# Mapping a nanobody's grip on a CoA-binding domain protein

The target is a CoA-binding domain protein from the bacterial phylum Synergistota, possibly one domain of a longer chain. The binder is a nanobody of 114 residues, numbered here straight along the chain rather than by an antibody scheme.

Target: MNMEEIIESYVCRPCKVAVIGASQKQDRPVFGVMEYLKGQNFDLYPVNPSIAGEEVLGFLCYSSLSEVPENVDVVCLFVSPRHQEPILEEIRKLPYKPVVWMQPGAENDEAERKLTEEGYTVVKGACIMMTHQVYCAGD

Starting binder: QVQLVESGGGLVQVGGSLRLSCVVSGSIRRNSIYGWYRQAPGKRREMVADIAPAFGTFYAGSVKGRFTISRDNAKKTSYLQMNNVKPEDTGVYYCRLGLFSSYWGQGTQVTVSS

The predicted pose of the binder on its target:
């Protein structure tokens, strides 16, 4: 899979996105990204144990990725590398392989290398909102 | 008319390094994707690396950690830095300008010898 295929299949087409490290706080970058993606008809699955059972932008927040009741197309990481090991293990336990998307500030070079060797598509350091704005606007 | 010209190919020893360049002439849309692809004899052309302004970089798993793509916007040039090369890196390397349109270079041969 190349960059063009990733953009066309997972960004320019609304899909199901698990948002790891979702927040209700409007000043957090993750909130603005979620608000943008909601406006673009993405199906969002917020994941944050601290606010599990509450809503973020009208979406039920889950305690963990394993609690999400659907297969997701993208697992979007907003949590820093030092907090990623539990979610990386959950991803590996899924019966399917979502795209693993590491937002700016969530870049994890070692995890990217290992997941790539295991057959995952990993995006590192790109902002999914900005990618949509640059490549999908005016479609 | 857009043209892509690769340079820097040649013979390199296993474990060695080589730097490929791709100079683009003509008008380029902002945010176009620069890519490097390769084709070994008897195999399909495969992606090696992509770079774009808003997206950053993306690498094939077989080259991750060994190869680095970069670009110089002022020179309209992309680079592929190949480090710790292996025999399986042998092939013809093509640069590509993609997404909004698809342009290819003519290719440059890289041969990895023991």
């Amino acid at each position: 899979m190349n960059m063009e295929e990733i953009i066309e299949s997972y960004v320019c087409r609304p899909c199901k996105v698990a948002v790891i490290g979702a927040s209700q706080k409007q000043d957090r970058p993750v909130f603005g990204v979620m608000e943008y993606l909601k406006g673009q008809n993405f199906d969002l699955y917020p994941v944050n144990p601290s606010i599990a059972g509450e809503e973020v932008l009208g979406f039920l927040c889950y305690s963990s990725l394993s609690e999400v009741p659907e297969n997701v197309d993208v697992v979007c990481l907003f949590v820093s590398p030092r907090h990623q090991e539990p979610i990386l293990e959950e991803i590996r336990k899924l019966p399917y392989k979502p795209v693993v998307w590491m937002q700016p500030g969530a870049e994890n070079d070692e995890a990217e290398r290992k997941l790539t060797e295991e057959g995952y598509t990993v995006v590192k350091g790109a902002c999914i909102m900005m990618t949509h704005q640059v490549y999908c606007a005016g479609d | 008319q857009v043209q892509l010209v690769e340079s820097g190919g040649g013979l390199v020893q296993v474990g060695g390094s080589l730097r490929l360049s791709c100079v683009v002439s003509g008008s380029i849309r902002r945010n176009s994707i620069y890519g490097w692809y390769r084709q070994a004899p008897g195999k399909r052309r495969e992606m090696v690396a992509d770079i774009a302004p808003a997206f950053g970089t993306f690498y094939a798993g077989s080259v991750k950690g060994r190869f680095t793509i970069s670009r110089d916007n002022a020179k309209k040039t992309s680079y592929l830095q190949m480090n710790n090369v292996k025999p399986e890196d042998t092939g013809v390397y093509y640069c590509r300008l993609g997404l909004f349109s698809s342009y290819w270079g003519q290719g440059t041969q890289v041969t990895v010898s023991s």

Nothing here was tested at the bench: the structures are computed, and so is every verdict on binding.

The site combined a greasy patch with a charged rim. On the target, Met3, Ile6, Ile7, Trp101, Val123, Ala126 and Thr131 surrounded the binder's Phe55, while Val134 and Tyr135 lay near Asn31 and Ala54. Around them, the target's Glu4 paired with the binder's Arg96, and its Glu112 with Lys64. Each candidate below carried one or two mutations and was compared with the baseline, meaning the best design so far.

## CDR2 at Asp50, beside Met3

The first candidate put arginine in place of Asp50. The aspartate side chain hydrogen-bonded to the backbone of the target's Met3 and also packed against that residue. Introduce arginine here and what you get is a large predicted decline in binding. The baseline stayed as it was. The model gave no trustworthy placement for the new side chain, so its contacts can't be read. A likely reason is the reversal of charge, along with the extra bulk.

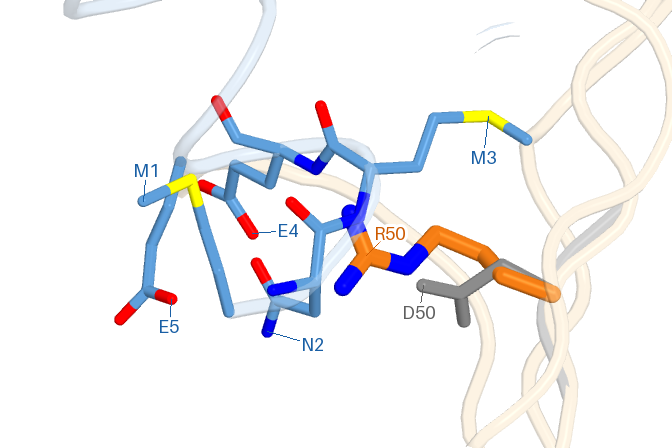
Arginine in place of Asp50, laid onto the earlier design's pose, near the target's Asn2, Met3 and Glu4, with the old side chain gray, the new one orange and the target's residues blue. These views use one predicted model apiece and draw its polar contacts as dashes; a bond that most other predictions lack is treated as absent in the text.

Next came asparagine in place of Asp50, at the same contact with Met3. Asparagine is close to aspartate in size and can still hydrogen-bond, but it has no charge. The binder with asparagine should bind the target far less avidly than the baseline, which was kept. Again no dependable pose emerged. Since size was nearly unchanged, the missing negative charge is the likelier cause.

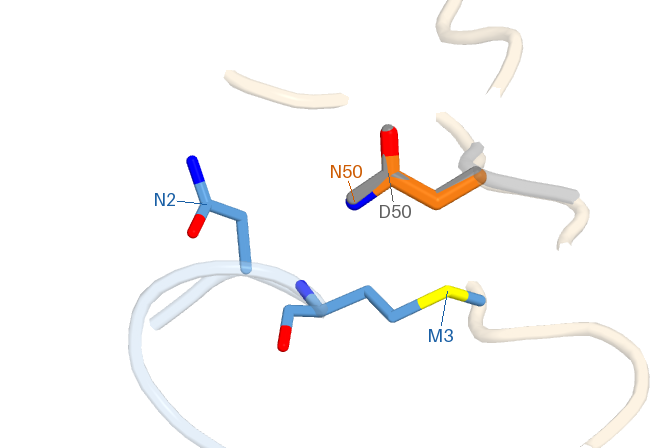
Asparagine in place of Asp50, laid onto the earlier design's pose, near the target's Asn2 and Met3.

The third candidate at this position carried tyrosine in place of Asp50, exchanging a small charged side chain for a large aromatic one. If the binder underwent this mutation, its complex with the target was predicted to form far less readily, and the baseline stood. The modelled interface was too uncertain to interpret. Like the other two replacements, tyrosine lacks aspartate's negative charge, which may be what Met3's backbone favors here.

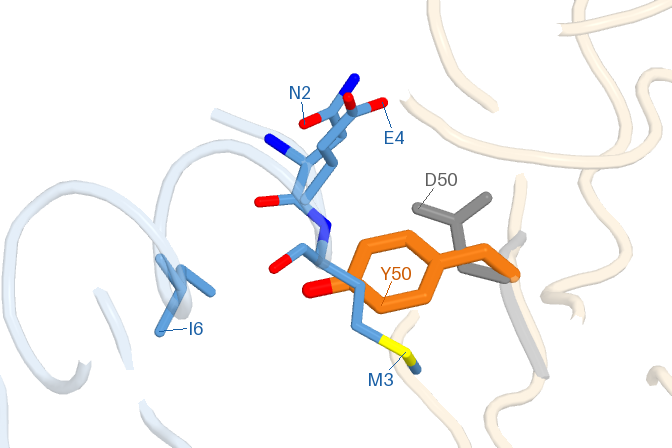
Tyrosine in place of Asp50, laid onto the earlier design's pose, near the target's Asn2, Met3, Glu4 and Ile6.

## CDR2 at Pro53 and Phe55

Pro53 sat at the edge of the interface, only grazing the target's Tyr135. One candidate placed tryptophan there, offering a broad aromatic surface to a neighboring aromatic. It was through this mutation that the binder was modified, and its predicted affinity for the target fell. The baseline was unchanged. The model could not place the tryptophan reliably; a plausible reason is that so large a side chain fits poorly at this spot.

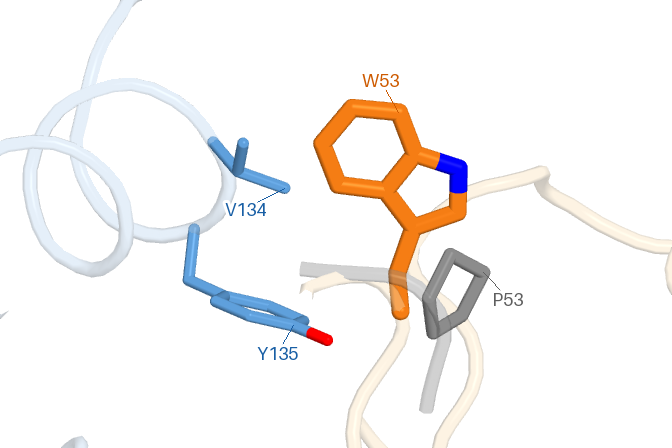
Tryptophan in place of Pro53, near the target's Val134 and Tyr135.

A smaller aromatic followed: phenylalanine in place of Pro53, with the same slight contact to Tyr135 at stake. With phenylalanine, the binder likely ranked far below the baseline, which carried on. No believable pose came back here either. Bulk may again be the problem, though the drop was larger than with the bigger tryptophan, so size alone doesn't account for both results.

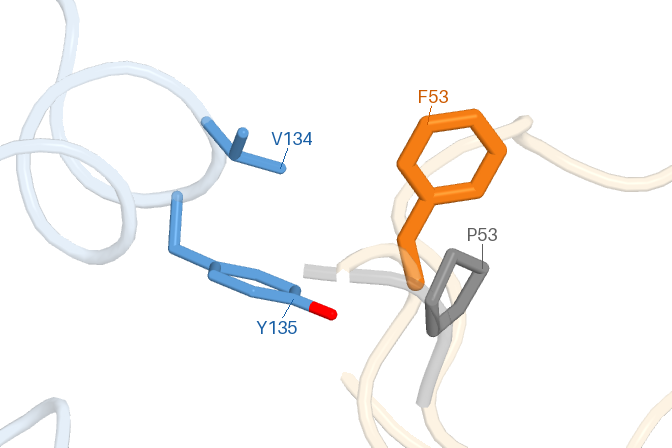
Phenylalanine in place of Pro53, near the target's Val134 and Tyr135.

Phe55 made the widest contact in the starting design, packing against the target's Met3, Ile6, Ile7, Trp101, Val123, Ala126 and Thr131. The next candidate had leucine in its place, still greasy but smaller and not aromatic. Leucine likely made the binder a looser one than the baseline, which was retained. The pose was too unsure to show which contacts survived. Lost contact area is a reasonable guess.

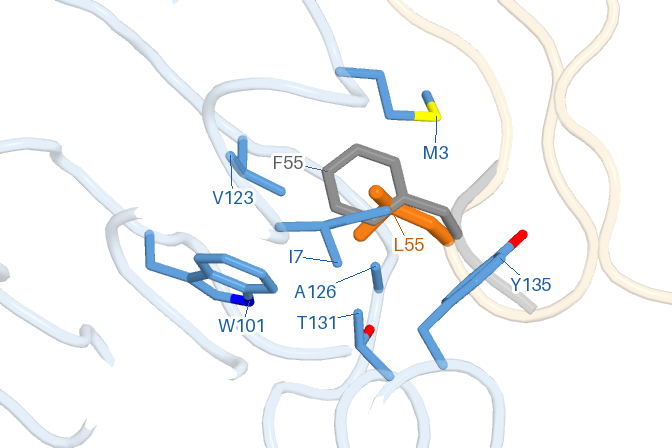
Leucine in place of Phe55, near the target's Met3, Ile7, Trp101 and Thr131.

## The center of the site, from CDR1 to CDR3

In CDR1, Ile33 packed against the target's Met3 and Glu4. Histidine was tried in its place. Introduce histidine and what you get is a large predicted decline in binding, so the baseline kept its isoleucine. The model did not commit to a pose. Histidine is more polar than isoleucine, and that probably suits the greasy side chain of Met3 less well.

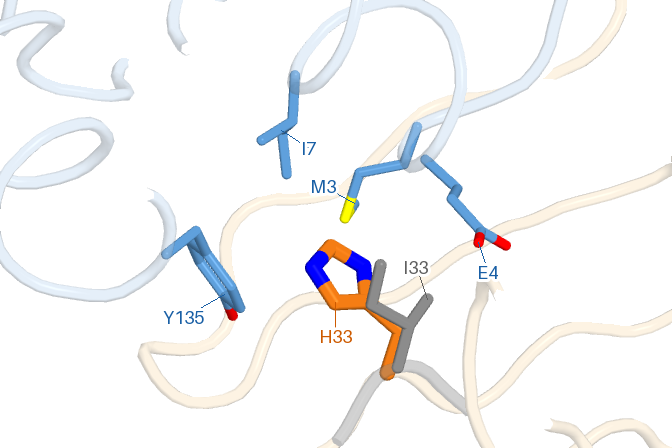
Histidine in place of Ile33, laid onto the earlier design's pose, near the target's Met3, Glu4, Ile7 and Tyr135.

The following candidate made two mutations side by side: phenylalanine in place of Ala54, and glycine in place of Phe55. Ala54 had packed against the target's Val134 and Tyr135, and Phe55 filled the greasy patch. In effect, the aromatic ring moved one position along. The binder with both mutations should bind far less avidly than the baseline, which was not replaced. Neither new residue could be placed with confidence. Removing the side chain at 55 probably emptied the patch, but the pair was tested together, so the blame can't be divided.

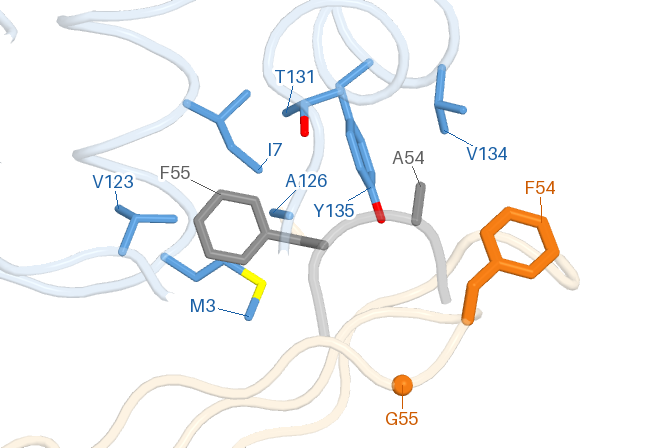
Phenylalanine in place of Ala54 and glycine in place of Phe55, laid onto the earlier design's pose, near the target's Met3, Trp101-side residues Ile7 and Val123, and Val134 and Tyr135.

Ala52 packed against Met3 of the target. Glycine in its place removed a single methyl group. If the binder underwent this mutation, its complex with the target was predicted to form far less readily, and alanine remained in the baseline. No clear pose was available. Losing the methyl's contact with Met3 may contribute, as may the greater flexibility glycine gives a loop.

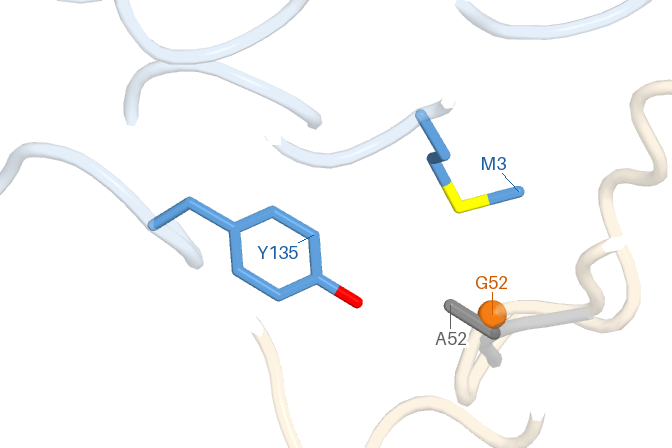
Glycine in place of Ala52, laid onto the earlier design's pose, near the target's Met3 and Tyr135.

In CDR3, Arg96 formed a salt bridge with the target's Glu4. Threonine took its place in the next candidate. It was through this mutation that the binder was modified, and its predicted affinity fell steeply. The baseline stayed put. The new contacts could not be resolved, but threonine is short and uncharged, so it could not have kept the salt bridge.

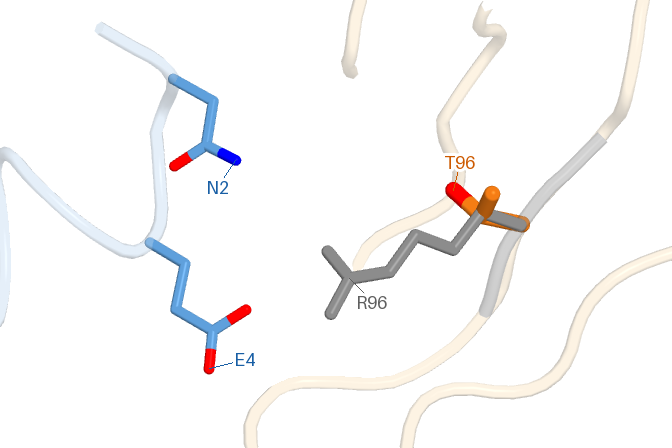
Threonine in place of Arg96, laid onto the earlier design's pose, near the target's Asn2 and Glu4.

## CDR1 at Asn31, and Phe55 again

Asn31 packed against the target's Val134 and Tyr135, and its backbone hydrogen-bonded to Tyr135. A candidate with leucine in its place was modelled. With leucine, the binder likely ranked above the baseline, and it became the new baseline. Leu31 packed against the same two residues, while the backbone hydrogen bond to Tyr135 now came from Pro53 instead. A greasy side chain probably suits Val134 and Tyr135 better than a polar one.

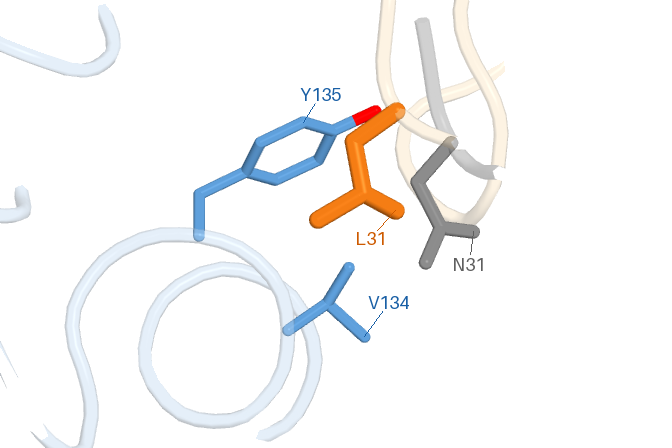
Leucine in place of Asn31, near the target's Val134 and Tyr135.

Leucine in place of Phe55 was then tried again, now alongside Leu31. The phenylalanine still covered the same seven target residues. Leucine likely made the binder a looser one than the baseline, so Phe55 stayed. This time the contacts were readable: Leu55 kept Met3, Ile7, Trp101, Ala126 and Thr131 but lost Ile6 and Val123. The smaller side chain's reduced reach fits the result.

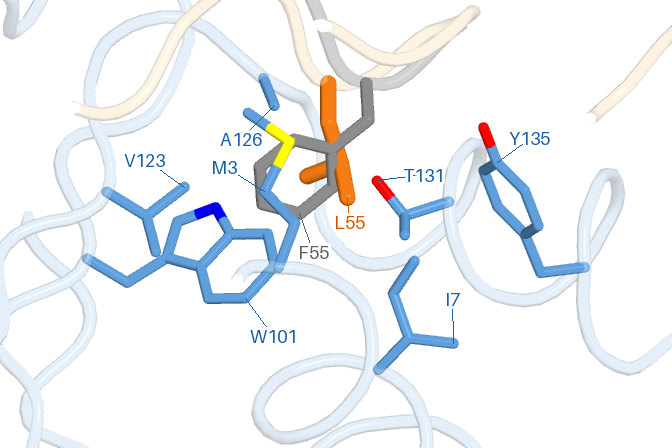
Leucine in place of Phe55 in the Leu31 background, near the target's Met3, Ile7, Trp101, Ala126 and Thr131.

## CDR3 at Arg96 and Phe100, with Phe58 of CDR2

Arg96 and its salt bridge to the target's Glu4 came up once more, with lysine as the replacement. Introduce lysine and what you get is a predicted decline in binding; the baseline kept arginine. Lys96 has the same positive charge, yet made only marginal contact with the target's Asn2 and Glu4. Charge alone, it seems, did not preserve the pairing.

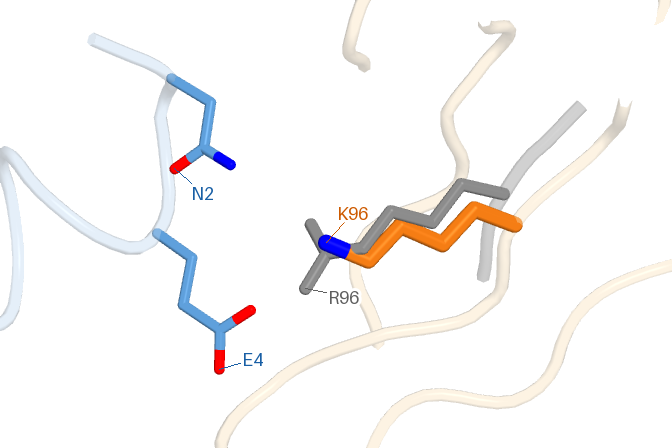
Lysine in place of Arg96, near the target's Asn2 and Glu4.

Phe100, whose backbone hydrogen-bonded to Glu4 of the target, was replaced by aspartate. The binder with aspartate should bind less avidly than the baseline, which was left alone. Asp100 held no lasting contact with the target. Two negative charges near each other tend to repel, which may be why aspartate sits badly close to Glu4.

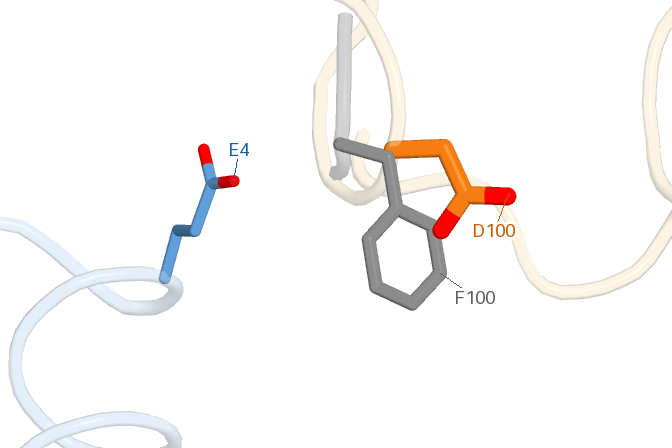
Aspartate in place of Phe100, near the target's Glu4.

The next candidate paired two mutations: leucine in place of Phe58, and histidine in place of Arg96. Phe58 packed against the target's Asn2, Met3, Ile6 and Thr121, and Arg96 held its salt bridge to Glu4. If the binder underwent both, its complex with the target was predicted to form more readily, and the pair joined Leu31 in the new baseline. Leu58 kept Asn2, Met3 and Ile6 but let go of Thr121, while His96 had no stable contact with the target. On paper that is a net loss of contacts, so they don't explain the gain, and nothing shows which mutation produced it.

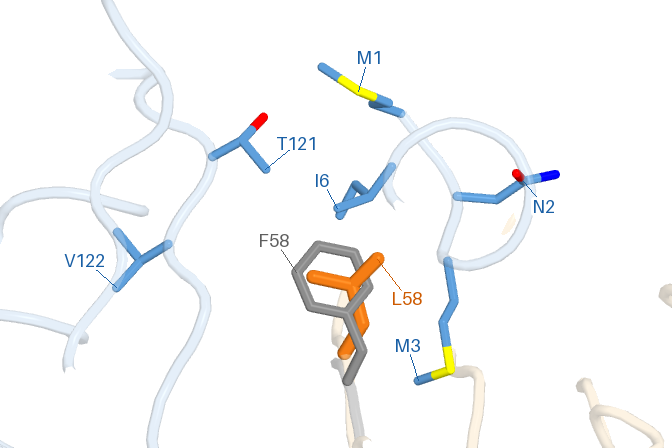
Leucine in place of Phe58, from the candidate that also carried histidine at position 96, near the target's Asn2, Met3, Ile6 and Thr121.

## The greasy patch and Leu99

Leucine in place of Phe55 now returned against a baseline with Leu31, Leu58 and His96. There the phenylalanine packed against the target's Met3, Ile6, Ile7, Trp101, Val123 and Thr131. It was through this mutation that the binder was modified, and its predicted affinity rose, so Leu55 was carried forward. It kept Met3, Ile7, Trp101 and Thr131, and Lys64 gained packing against the target's Thr116. The same swap had lost twice before, so the surroundings evidently matter, though the contacts don't show how.

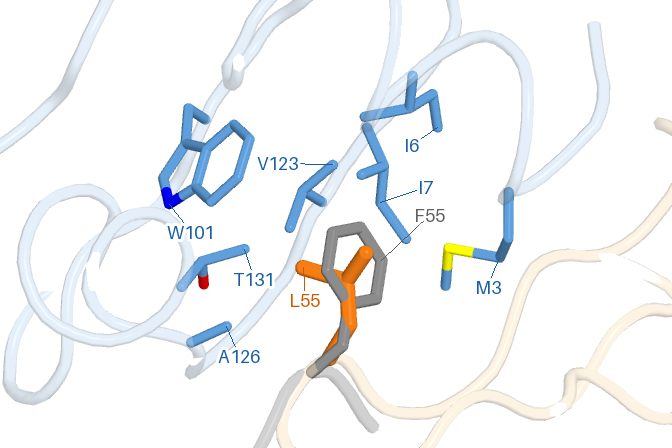
Leucine in place of Phe55 in the background with Leu58 and His96, near the target's Met3, Ile7, Trp101 and Thr131.

Leu99 packed against the target's Glu4 and Tyr135, and its backbone hydrogen-bonded to Glu4. Glutamate was put in its place. With glutamate, the binder likely ranked far below the baseline, which was not changed. The model offered no firm pose. Placing a negative charge beside Glu4, where a greasy side chain had been, is a probable cause.

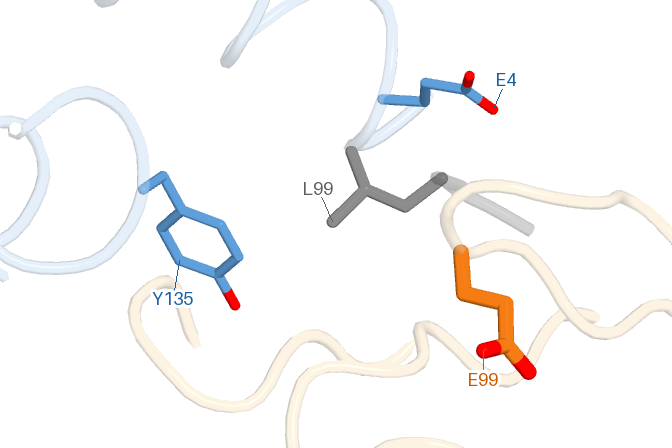
Glutamate in place of Leu99, laid onto the earlier design's pose, near the target's Glu4 and Tyr135.

## The final design

The best design overall carried leucine at positions 31, 55 and 58 and histidine at 96, and it was predicted to bind far better than the starting binder.

Final binder: QVQLVESGGGLVQVGGSLRLSCVVSGSIRRLSIYGWYRQAPGKRREMVADIAPALGTLYAGSVKGRFTISRDNAKKTSYLQMNNVKPEDTGVYYCHLGLFSSYWGQGTQVTVSS

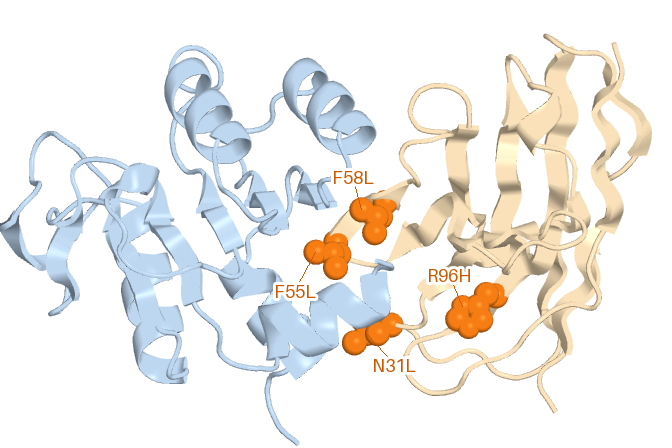
The whole final complex, with the target pale blue, the binder pale orange and the side chains that differ from the start shown as orange spheres.

## What this target wants from a binder

The predictions favor a mostly greasy surface with a few well-placed polar contacts. At position 50, they favor aspartate, hydrogen-bonded to Met3's backbone: arginine, asparagine and tyrosine all fell far short. Small or greasy residues suit the neighbors, with alanine at 52 and isoleucine at 33, both against Met3. At 31, leucine against Val134 was favored over asparagine.

The patch around Met3, Ile7, Trp101 and Thr131 calls for a greasy side chain from position 55. Which one depends on context: phenylalanine was preferred at first, and leucine only once Leu58 and His96 were present. Those two arrived together, so neither can be recommended alone. Likewise, lysine and threonine at 96 lost while Phe58 was in place, yet histidine was accepted alongside Leu58, so the salt bridge to Glu4 was not indispensable in every background.

What to avoid is clearer near Glu4, where the predictions disfavored acidic residues at both 99 and 100; leucine at 99 is the safer choice. Large aromatics at 53 also fared poorly, though they were tried only in the starting design. Lys64, paired with Glu112, was never varied; keeping it is sensible but untested.